# Editing a minibinder against a Roseburia YopX protein

The target is a YopX protein domain-containing protein from unclassified Roseburia.

Target sequence: MKTLGKIAIYQGTEYEFRKKTDGSYALYSDDIKSLEAGFRRISEKEEKFMKIITLDEVEGVFEKETEVIYGGDTFIGSVIQGSKIMLYTRNVPLGQKYNMTMRDKDEFYKYVELKDVDCIVQKWTPCEKIV

Starting minibinder: MMKVILTFYPEQKELYKLTIEKIKNYAKENGVELKPIESKDPYTPIYLIDVKDNEKAVEIGRGIIPILPKTTMEVREINKQ

Predicted starting complex, target first:
């Protein structure tokens, strides 16, 4: 599960950032409030929104990484969702130790309560080469 | 309240020296005091802050980025060590 990717800060809010195949840049959102920022709906069935932008409209583009220490072990973390966060690892011994749900042959995930994690580290690294 | 460590890795270290007061003022205007923590690398500022939640900590850090561009930002929660 590759949920980590590029984000851009646009008008103070983080959005998923992609370079489209036609060379333009787009921001993506799952939040209907993004309509107020000029996004447009791109799905009739899902809360999916998109806005074409130029690089000078964003405050920065970053690779975002989340690391979670749980039970003294290190996992990749998802975006925090309310009181929970999803742990992810491709380490089979860790997946087995924590009785995680397996997807494919070596991807493990588990939702845990934030109050039970030891530490969360989030890192935004500037993208110097936006291609 | 929770305690968060905010670490910045500025590429333009001279800019940090010129902008430190702006950074402190920005945080104060948003209700957060940046309490410096000693660092082995004098160009890697580390701050302890008290905030209501992780989202506020990230918000403060993102507000500093325009003042200190080309900077990697790290937010570490320390409430369950």
């Amino acid at each position: 599960m590759k949920t980590l990717g590029k984000i851009a800060i646009y008008q103070g809010t983080e959005y998923e950032f992609r370079k489209k195949t036609d060379g333009s840049y787009a921001l993506y959102s799952d939040d209907i409030k993004s309509l107020e920022a000029g996004f447009r709906r791109i799905s009739e069935k899902e809360e999916k929104f998109m806005k074409i932008i130029t690089l000078d409209e964003v405050e920065g583009v970053f690779e975002k990484e989340t690391e979670v220490i749980y039970g003294g072990d290190t996992f990749i973390g998802s975006v925090i969702q309310g009181s929970k966060i999803m742990l992810y690892t491709r380490n089979v011994p860790l997946g087995q130790k924590y009785n995680m749900t397996m997807r494919d042959k070596d991807e493990f995930y588990k939702y845990v309560e934030l109050k039970d994690v030891d530490c969360i580290v989030q890192k935004w690294t500037p993208c110097e080469k936006i291609v | 309240m929770m305690k968060v460590i905010l670490t910045f890795y500025p590429e333009q270290k001279e800019l940090y020296k010129l902008t430190i007061e702006k950074i402190k003022n920005y945080a104060k205007e948003n209700g957060v005091e940046l309490k410096p923590i000693e660092s082995k690398d004098p160009y890697t500022p580390i701050y302890l802050i008290d905030v209501k939640d992780n989202e506020k900590a990230v918000e403060i850090g993102r507000g500093i980025i325009p003042i200190l561009p080309k900077t990697t930002m790290e937010v570490r929660e320390i409430n369950k060590q």

All structures and binding effects here are computed, not measured, and may be mistaken.

## Step 1: Leu18Glu

Q: What does Leu18Glu do in the binder's first helix?

A: Predicted binding is essentially unchanged, so the starting design remains the baseline. Neither leucine nor glutamate touches the target consistently, which probably leaves the new charge little to influence.

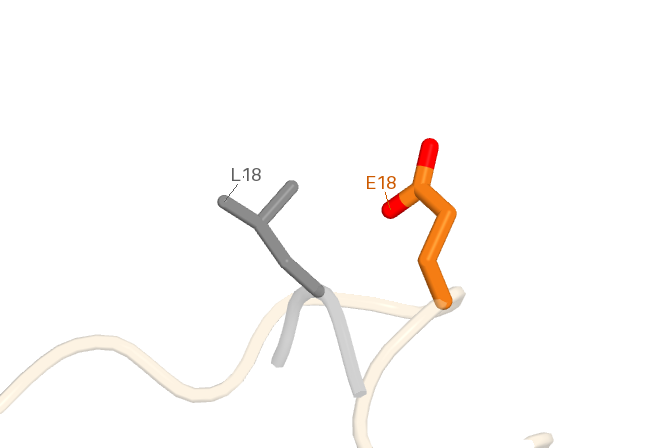
Leu18Glu, with the old binder overlaid on the new pose, shows the old side chain gray and the new orange; target residues, blue in close-ups, are too distant to appear. Dashes in these pictures mark polar contacts in a single prediction; the description keeps to bonds found in a majority of the models.

## Step 2: Pro66Val

Q: How does Pro66Val, in the second helix, fare?

A: It is predicted to strengthen binding and enters the baseline. Proline only grazes target Glu59, whereas valine rests against both Glu59 and Ile9. Binder Ile65 also gains contact with target Trp124. A branched, nonpolar side chain probably fills this spot better.

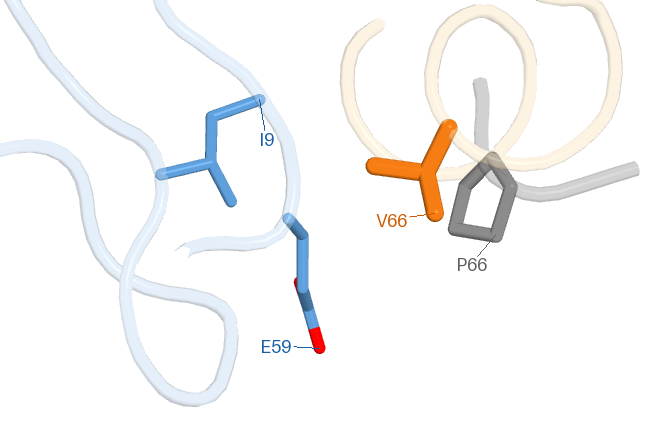
Pro66Val with target Ile9 and Glu59.

## Step 3: Arg62Asn and Glu77Gln

Q: What follows from Arg62Asn in the second helix plus Glu77Gln in the third strand?

A: The pair is predicted to bind more tightly, and both edits are carried forward. Asn62 gives up arginine's salt bridge to target Glu14 and hydrogen bond to the Gly12 backbone, but still lies against Ile9 and Glu14 and now hydrogen-bonds to Trp124. Gln77 keeps the backbone pairing with target Ile120, while binder Asn79 and Lys80 gain contacts with target Val117 and Asp116. Neutral amides may suit these sites, though neither edit can be credited alone.

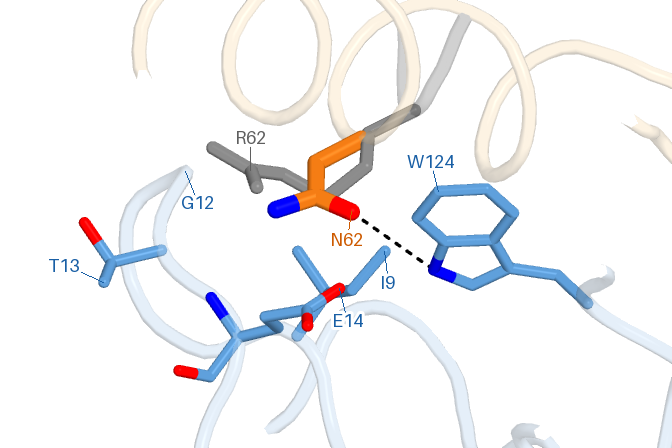
Arg62Asn with target Ile9, Gly12, Thr13, Glu14 and Trp124.

## Step 4: Arg76Tyr and Lys80Met

Q: What about Arg76Tyr in the third strand, with Lys80Met in the following loop?

A: The design scores level with the baseline and is not adopted. Tyr76 retains contact with target Val121 but not Cys119. Met80 loses lysine's packing and hydrogen bonds with target Asp116 and Asp118. The contacts do not explain why this costs so little.

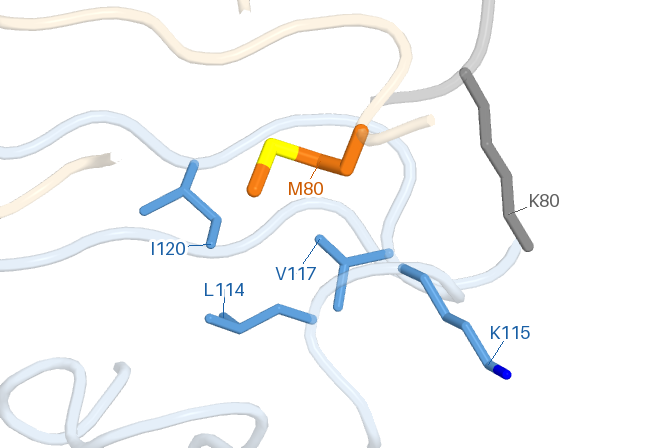
Lys80Met, with the old binder overlaid on the new pose, beside target Leu114, Lys115, Val117 and Ile120.

## Step 5: Val51Asp, Asn62Glu and Arg76Lys

Q: How do Val51Asp in the second strand, Asn62Glu in the second helix and Arg76Lys in the third strand combine?

A: They are predicted to weaken binding greatly and are dropped. No reliable binding arrangement emerges, so the new contacts are unknown. Glu62 might repel target Glu14, which the earlier arginine and asparagine both touched. Alternatively, since Val51 has no lasting target contact, aspartate there might disturb the binder's own fold.

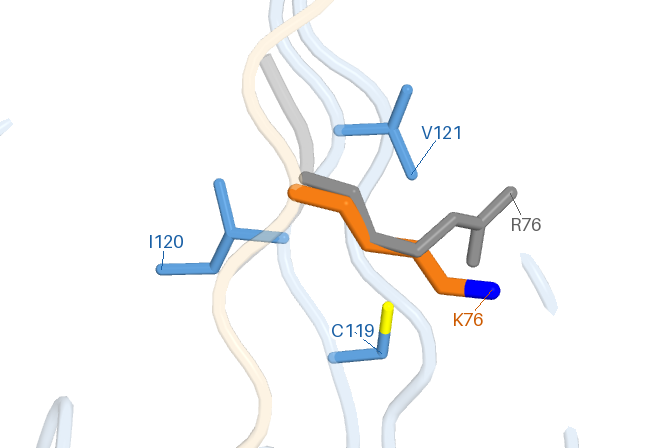
Arg76Lys with target Cys119, Ile120 and Val121.

## Step 6: Arg76Asn

Q: What happens with Arg76Asn alone in the third strand?

A: Predicted binding holds about steady, and the baseline stands. Like tyrosine, asparagine touches target Val121 but leaves Cys119. This suggests that arginine's length and charge are dispensable in this baseline.

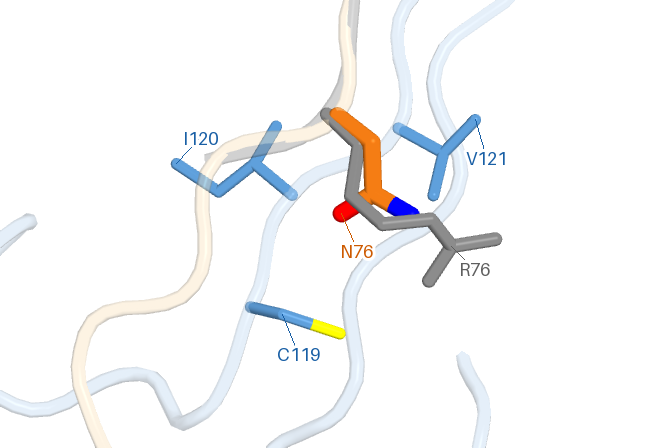
Arg76Asn with target Cys119, Ile120 and Val121.

## Step 7: Val58Thr

Q: Does Val58Thr, in the second helix, change anything?

A: It scores about the same as the baseline and is not kept. Valine lies against target Glu14 and Trp124; the similarly sized threonine instead hydrogen-bonds to Gln122. Binder Gln77 also gains a bond to that target residue, while binder Asn54 loses one. The exchanges appear to cancel.

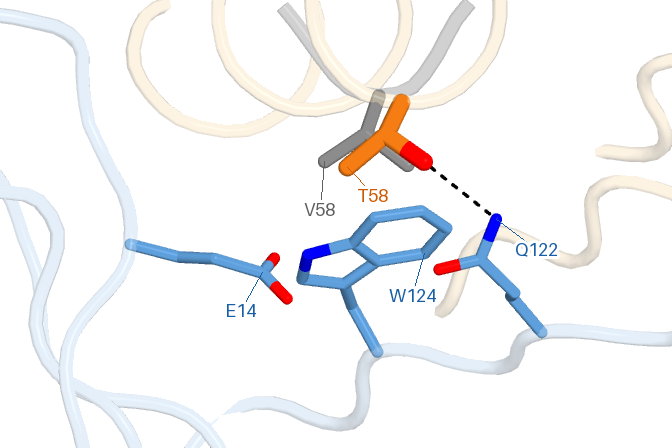
Val58Thr with target Glu14, Gln122 and Trp124.

## Step 8: Ile65Val and Asn79His

Q: What comes of Ile65Val in the second helix and Asn79His in the terminal loop?

A: The computed effect is neutral, so neither is retained. The smaller Val65 still reaches target Phe62. His79 loses asparagine's hydrogen bonds to the backbone of target Leu114 and Val117, but keeps the Val117 packing and Asp118 backbone pairing, and adds contact with Ile120. Extra packing may offset the missing bonds.

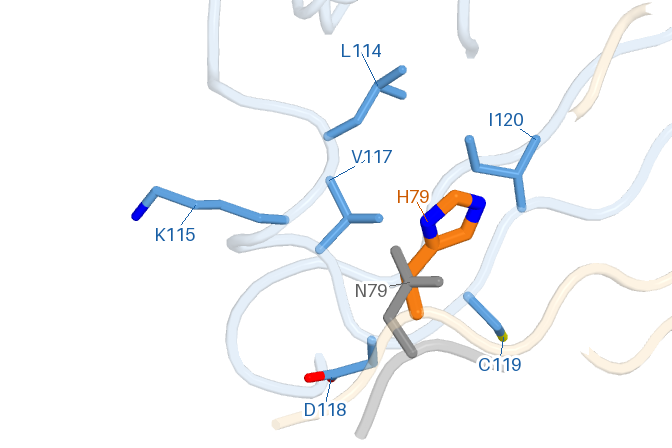
Asn79His with target Leu114, Lys115, Val117, Asp118, Cys119 and Ile120.

## Step 9: Glu11Val, Lys17Glu and Asp50Glu

Q: What is the effect of Glu11Val in a loop, Lys17Glu in the first helix and Asp50Glu in the second strand?

A: The trio is computed to be favorable and joins the baseline. None of these positions touches the target steadily, before or after, so direct contacts offer no explanation. Elsewhere, binder Gln77 now packs against target Ile120 and hydrogen-bonds to Gln122. In the starting model, binder Glu11 sits near target Glu128, so valine might relieve repulsion, but that edit is never tested alone.

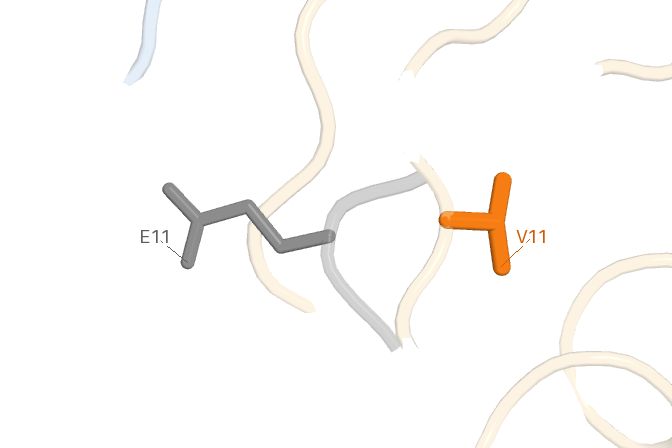
Glu11Val, with no target residue near enough to draw.

## Step 10: Glu74Asn, Gln77Leu and Asn79His

Q: How does the binder respond to Glu74Asn and Gln77Leu in the third strand, plus Asn79His just beyond?

A: It is predicted to bind much more weakly, and the edits are discarded. The binder shifts, and all three new residues merely brush the target. Gone are Glu74's contact with target Val121 and the backbone bonds from binder positions 73, 77 and 79 to target Trp124, Ile120 and Asp118. The pairing between the two proteins' strands seems to loosen, though no single edit can be blamed.

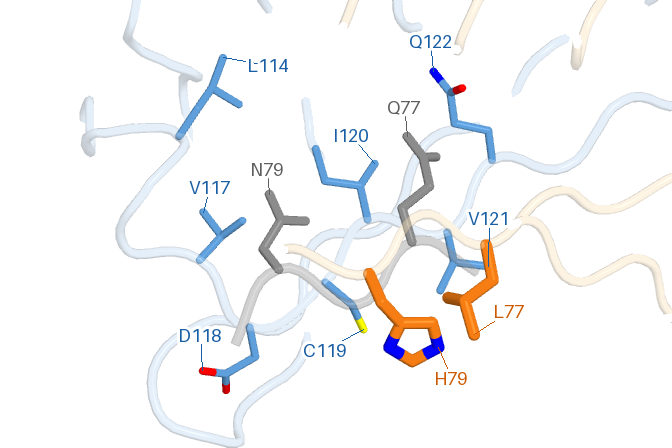
Gln77Leu and Asn79His with target Leu114 and Val117 through Gln122.

## Step 11: Ile65Leu, Gln77Ile and Lys80Glu

Q: Where do Ile65Leu in the second helix, Gln77Ile in the third strand and Lys80Glu in the terminal loop lead?

A: The design scores below the baseline and is set aside. Leu65 adds target Ile9 to the existing contacts with Phe62 and Trp124. Ile77 keeps its backbone bond to target Ile120 but loses the packing there and the bond to Gln122. Glu80 comes away from target Asp116, Val117 and Asp118, plausibly repelled by the aspartates. Either loss could contribute.

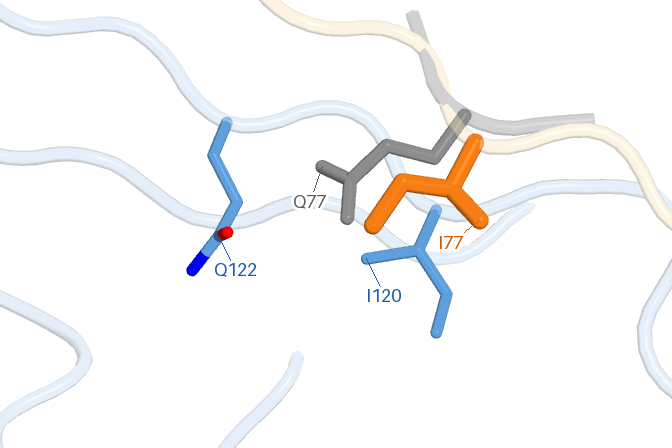
Gln77Ile with target Ile120 and Gln122.

## Step 12: Lys70Thr and Arg76Tyr

Q: What results from Lys70Thr, in the loop before the third strand, with Arg76Tyr in that strand?

A: The pair is computed to be strongly unfavorable and is not kept. Lysine lies against target Pro126, which the shorter threonine hardly reaches. Tyr76 touches target Cys119 and Val121, while binder Glu74 moves from Val121 to Lys123. Tyrosine was tolerated in step 4, casting suspicion on Lys70Thr, but the baseline and accompanying edit differed there.

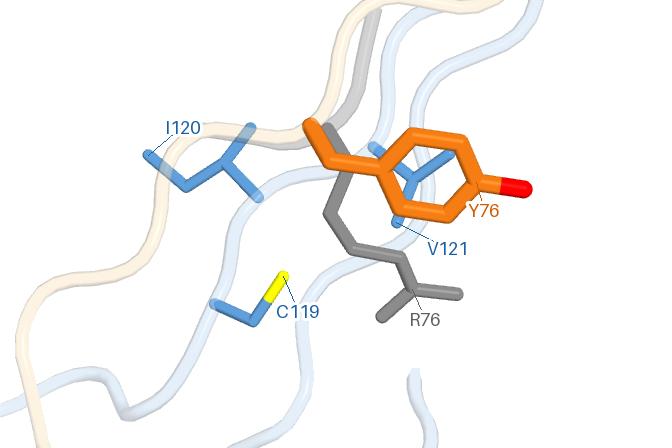
Arg76Tyr with target Cys119, Ile120 and Val121.

## Step 13: Gln77Leu

Q: How does Gln77Leu fare by itself in the third strand?

A: It is predicted to weaken binding, so glutamine stays. Leucine preserves the backbone bond to target Ile120 but loses the packing against it. Its nonpolar side chain also cannot hydrogen-bond to target Gln122. These side-chain contacts likely add to what backbone pairing provides.

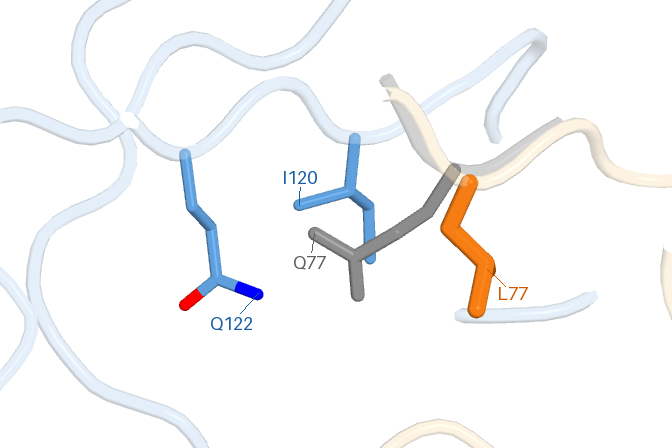
Gln77Leu with target Ile120 and Gln122.

## Step 14: Asn62Gln and Gln77Pro

Q: What do Asn62Gln in the second helix and Gln77Pro in the third strand do together?

A: Weaker binding is predicted, and the baseline is unchanged. The longer Gln62 keeps contacts with target Ile9 and Glu14 but misses the Trp124 hydrogen bond. Pro77 lacks a backbone NH and loses its bonds to target Ile120 and Gln122. Binder Asn79 and Lys80 also unpair from target Asp118. Proline may fray the strand's end, although either edit could matter.

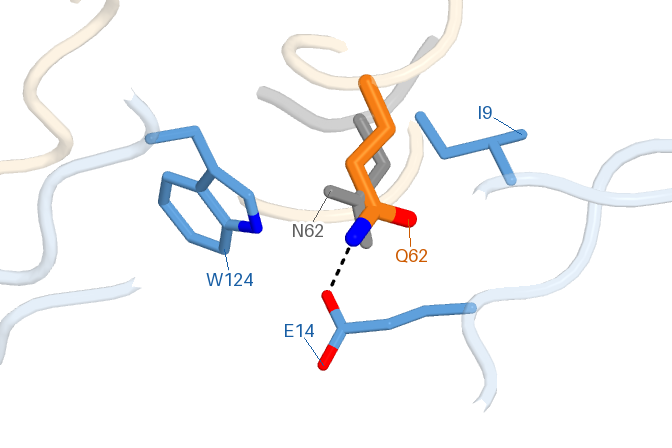
Asn62Gln with target Ile9, Glu14 and Trp124.

## Step 15: Glu74Ala

Q: What does Glu74Ala do in the third strand?

A: It scores far below the baseline and is dropped. Glutamate packs against target Val121, whereas alanine only skims Gln122 and Lys123. Lost reach is one likely cause. Attraction to target Lys123 may also matter, although the baseline shows no salt bridge there.

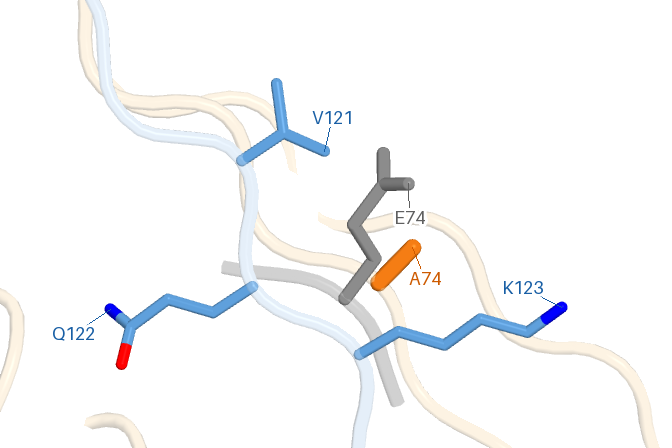
Glu74Ala with target Val121, Gln122 and Lys123.

## Step 16: Glu74Gln and Lys80Ile

Q: And Glu74Gln in the third strand, with Lys80Ile in the terminal loop?

A: This pair is predicted to weaken binding sharply and is not adopted. Gln74 still meets target Val121, but Ile80 loses lysine's hold on target Asp116 through Asp118, and binder Asn79 unpairs from Asp118. Since Met80 shed similar contacts with little effect in step 4, Glu74's missing charge may be important, but these edits are not separated.

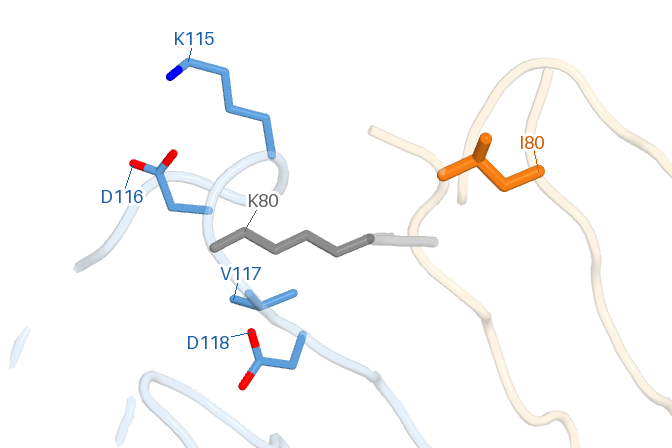
Lys80Ile with target Lys115, Asp116, Val117 and Asp118.

## Step 17: Gln77Asn

Q: What follows when Gln77Asn shortens this third-strand side chain?

A: The binder is predicted to bind more weakly, so Gln77 remains. Asparagine keeps the backbone bond to target Ile120 but, like leucine and isoleucine, loses the Ile120 packing and Gln122 bond. The site seems to need glutamine's length as well as its amide.

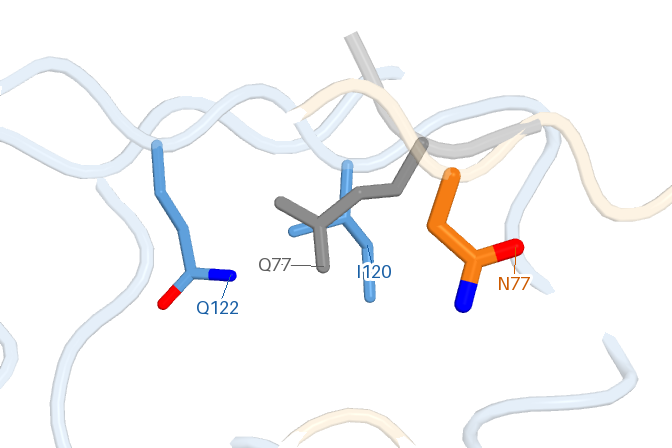
Gln77Asn with target Ile120 and Gln122.

## Step 18: Val66Glu

Q: How does Val66Glu, in the second helix, compare?

A: It is computed to be highly unfavorable, and valine stays. Glutamate gains a hydrogen bond to the target's Gly12 backbone but loses contact with Ile9 and lies against Glu59. Like-charge repulsion and lost nonpolar packing probably outweigh the new bond.

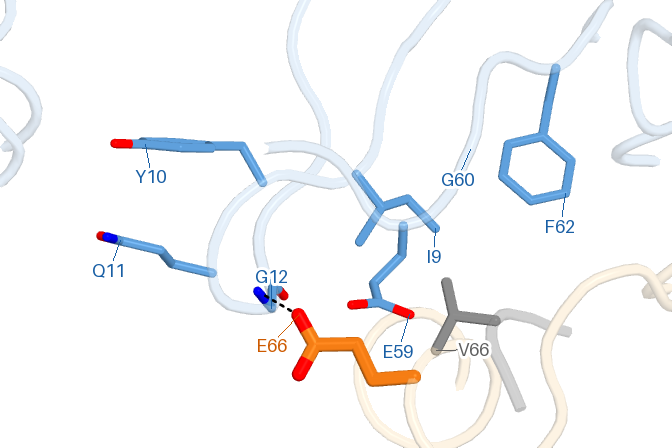
Val66Glu with target Ile9 through Gly12, Glu59, Gly60 and Phe62.

## The final design

The best design is the baseline from step 9, carrying Glu11Val, Lys17Glu, Asp50Glu, Arg62Asn, Pro66Val and Glu77Gln. It is predicted to bind far more tightly than the start, with a confidently modelled interface.

Final sequence: MMKVILTFYPVQKELYELTIEKIKNYAKENGVELKPIESKDPYTPIYLIEVKDNEKAVEIGNGIIVILPKTTMEVRQINKQ

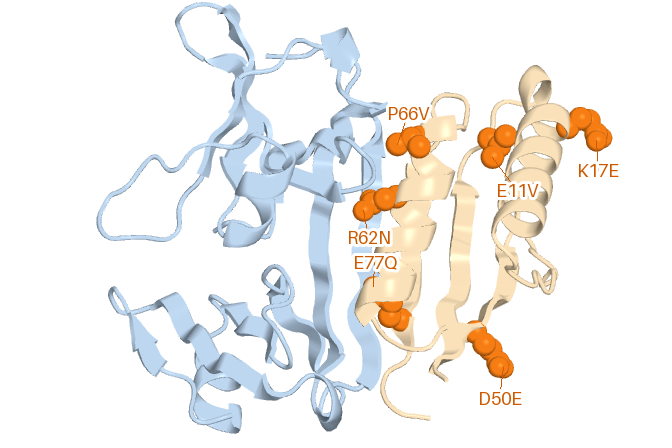
The final complex, with the target pale blue, the binder pale orange and side chains changed from the start as orange spheres.

## What this target wants

The predictions favor a binder strand that pairs with the target's: binder Met73, Val75 and Gln77 bond to the backbone of target Trp124, Gln122 and Ile120, and Asn79 and Lys80 extend the pairing to Asp118. Among the side chains tried, they prefer glutamate at binder position 74, beside target Val121, and glutamine at 77, reaching Ile120 and Gln122. Position 76 appears more flexible. Lysines at 70 and 80 are worth retaining, though that evidence comes only from combined edits.

In the binder's second helix, the predictions favor valine at 66 against target Ile9 and Glu59, a nonpolar residue at 65 against target Phe62, and, less certainly, asparagine at 62 between target Glu14 and Trp124. They argue against glutamate at binder position 66, alanine at 74, and leucine or asparagine at 77. More tentatively, they also disfavor proline at 77 and negative charge at 62 or 80, where the target presents acidic residues of its own.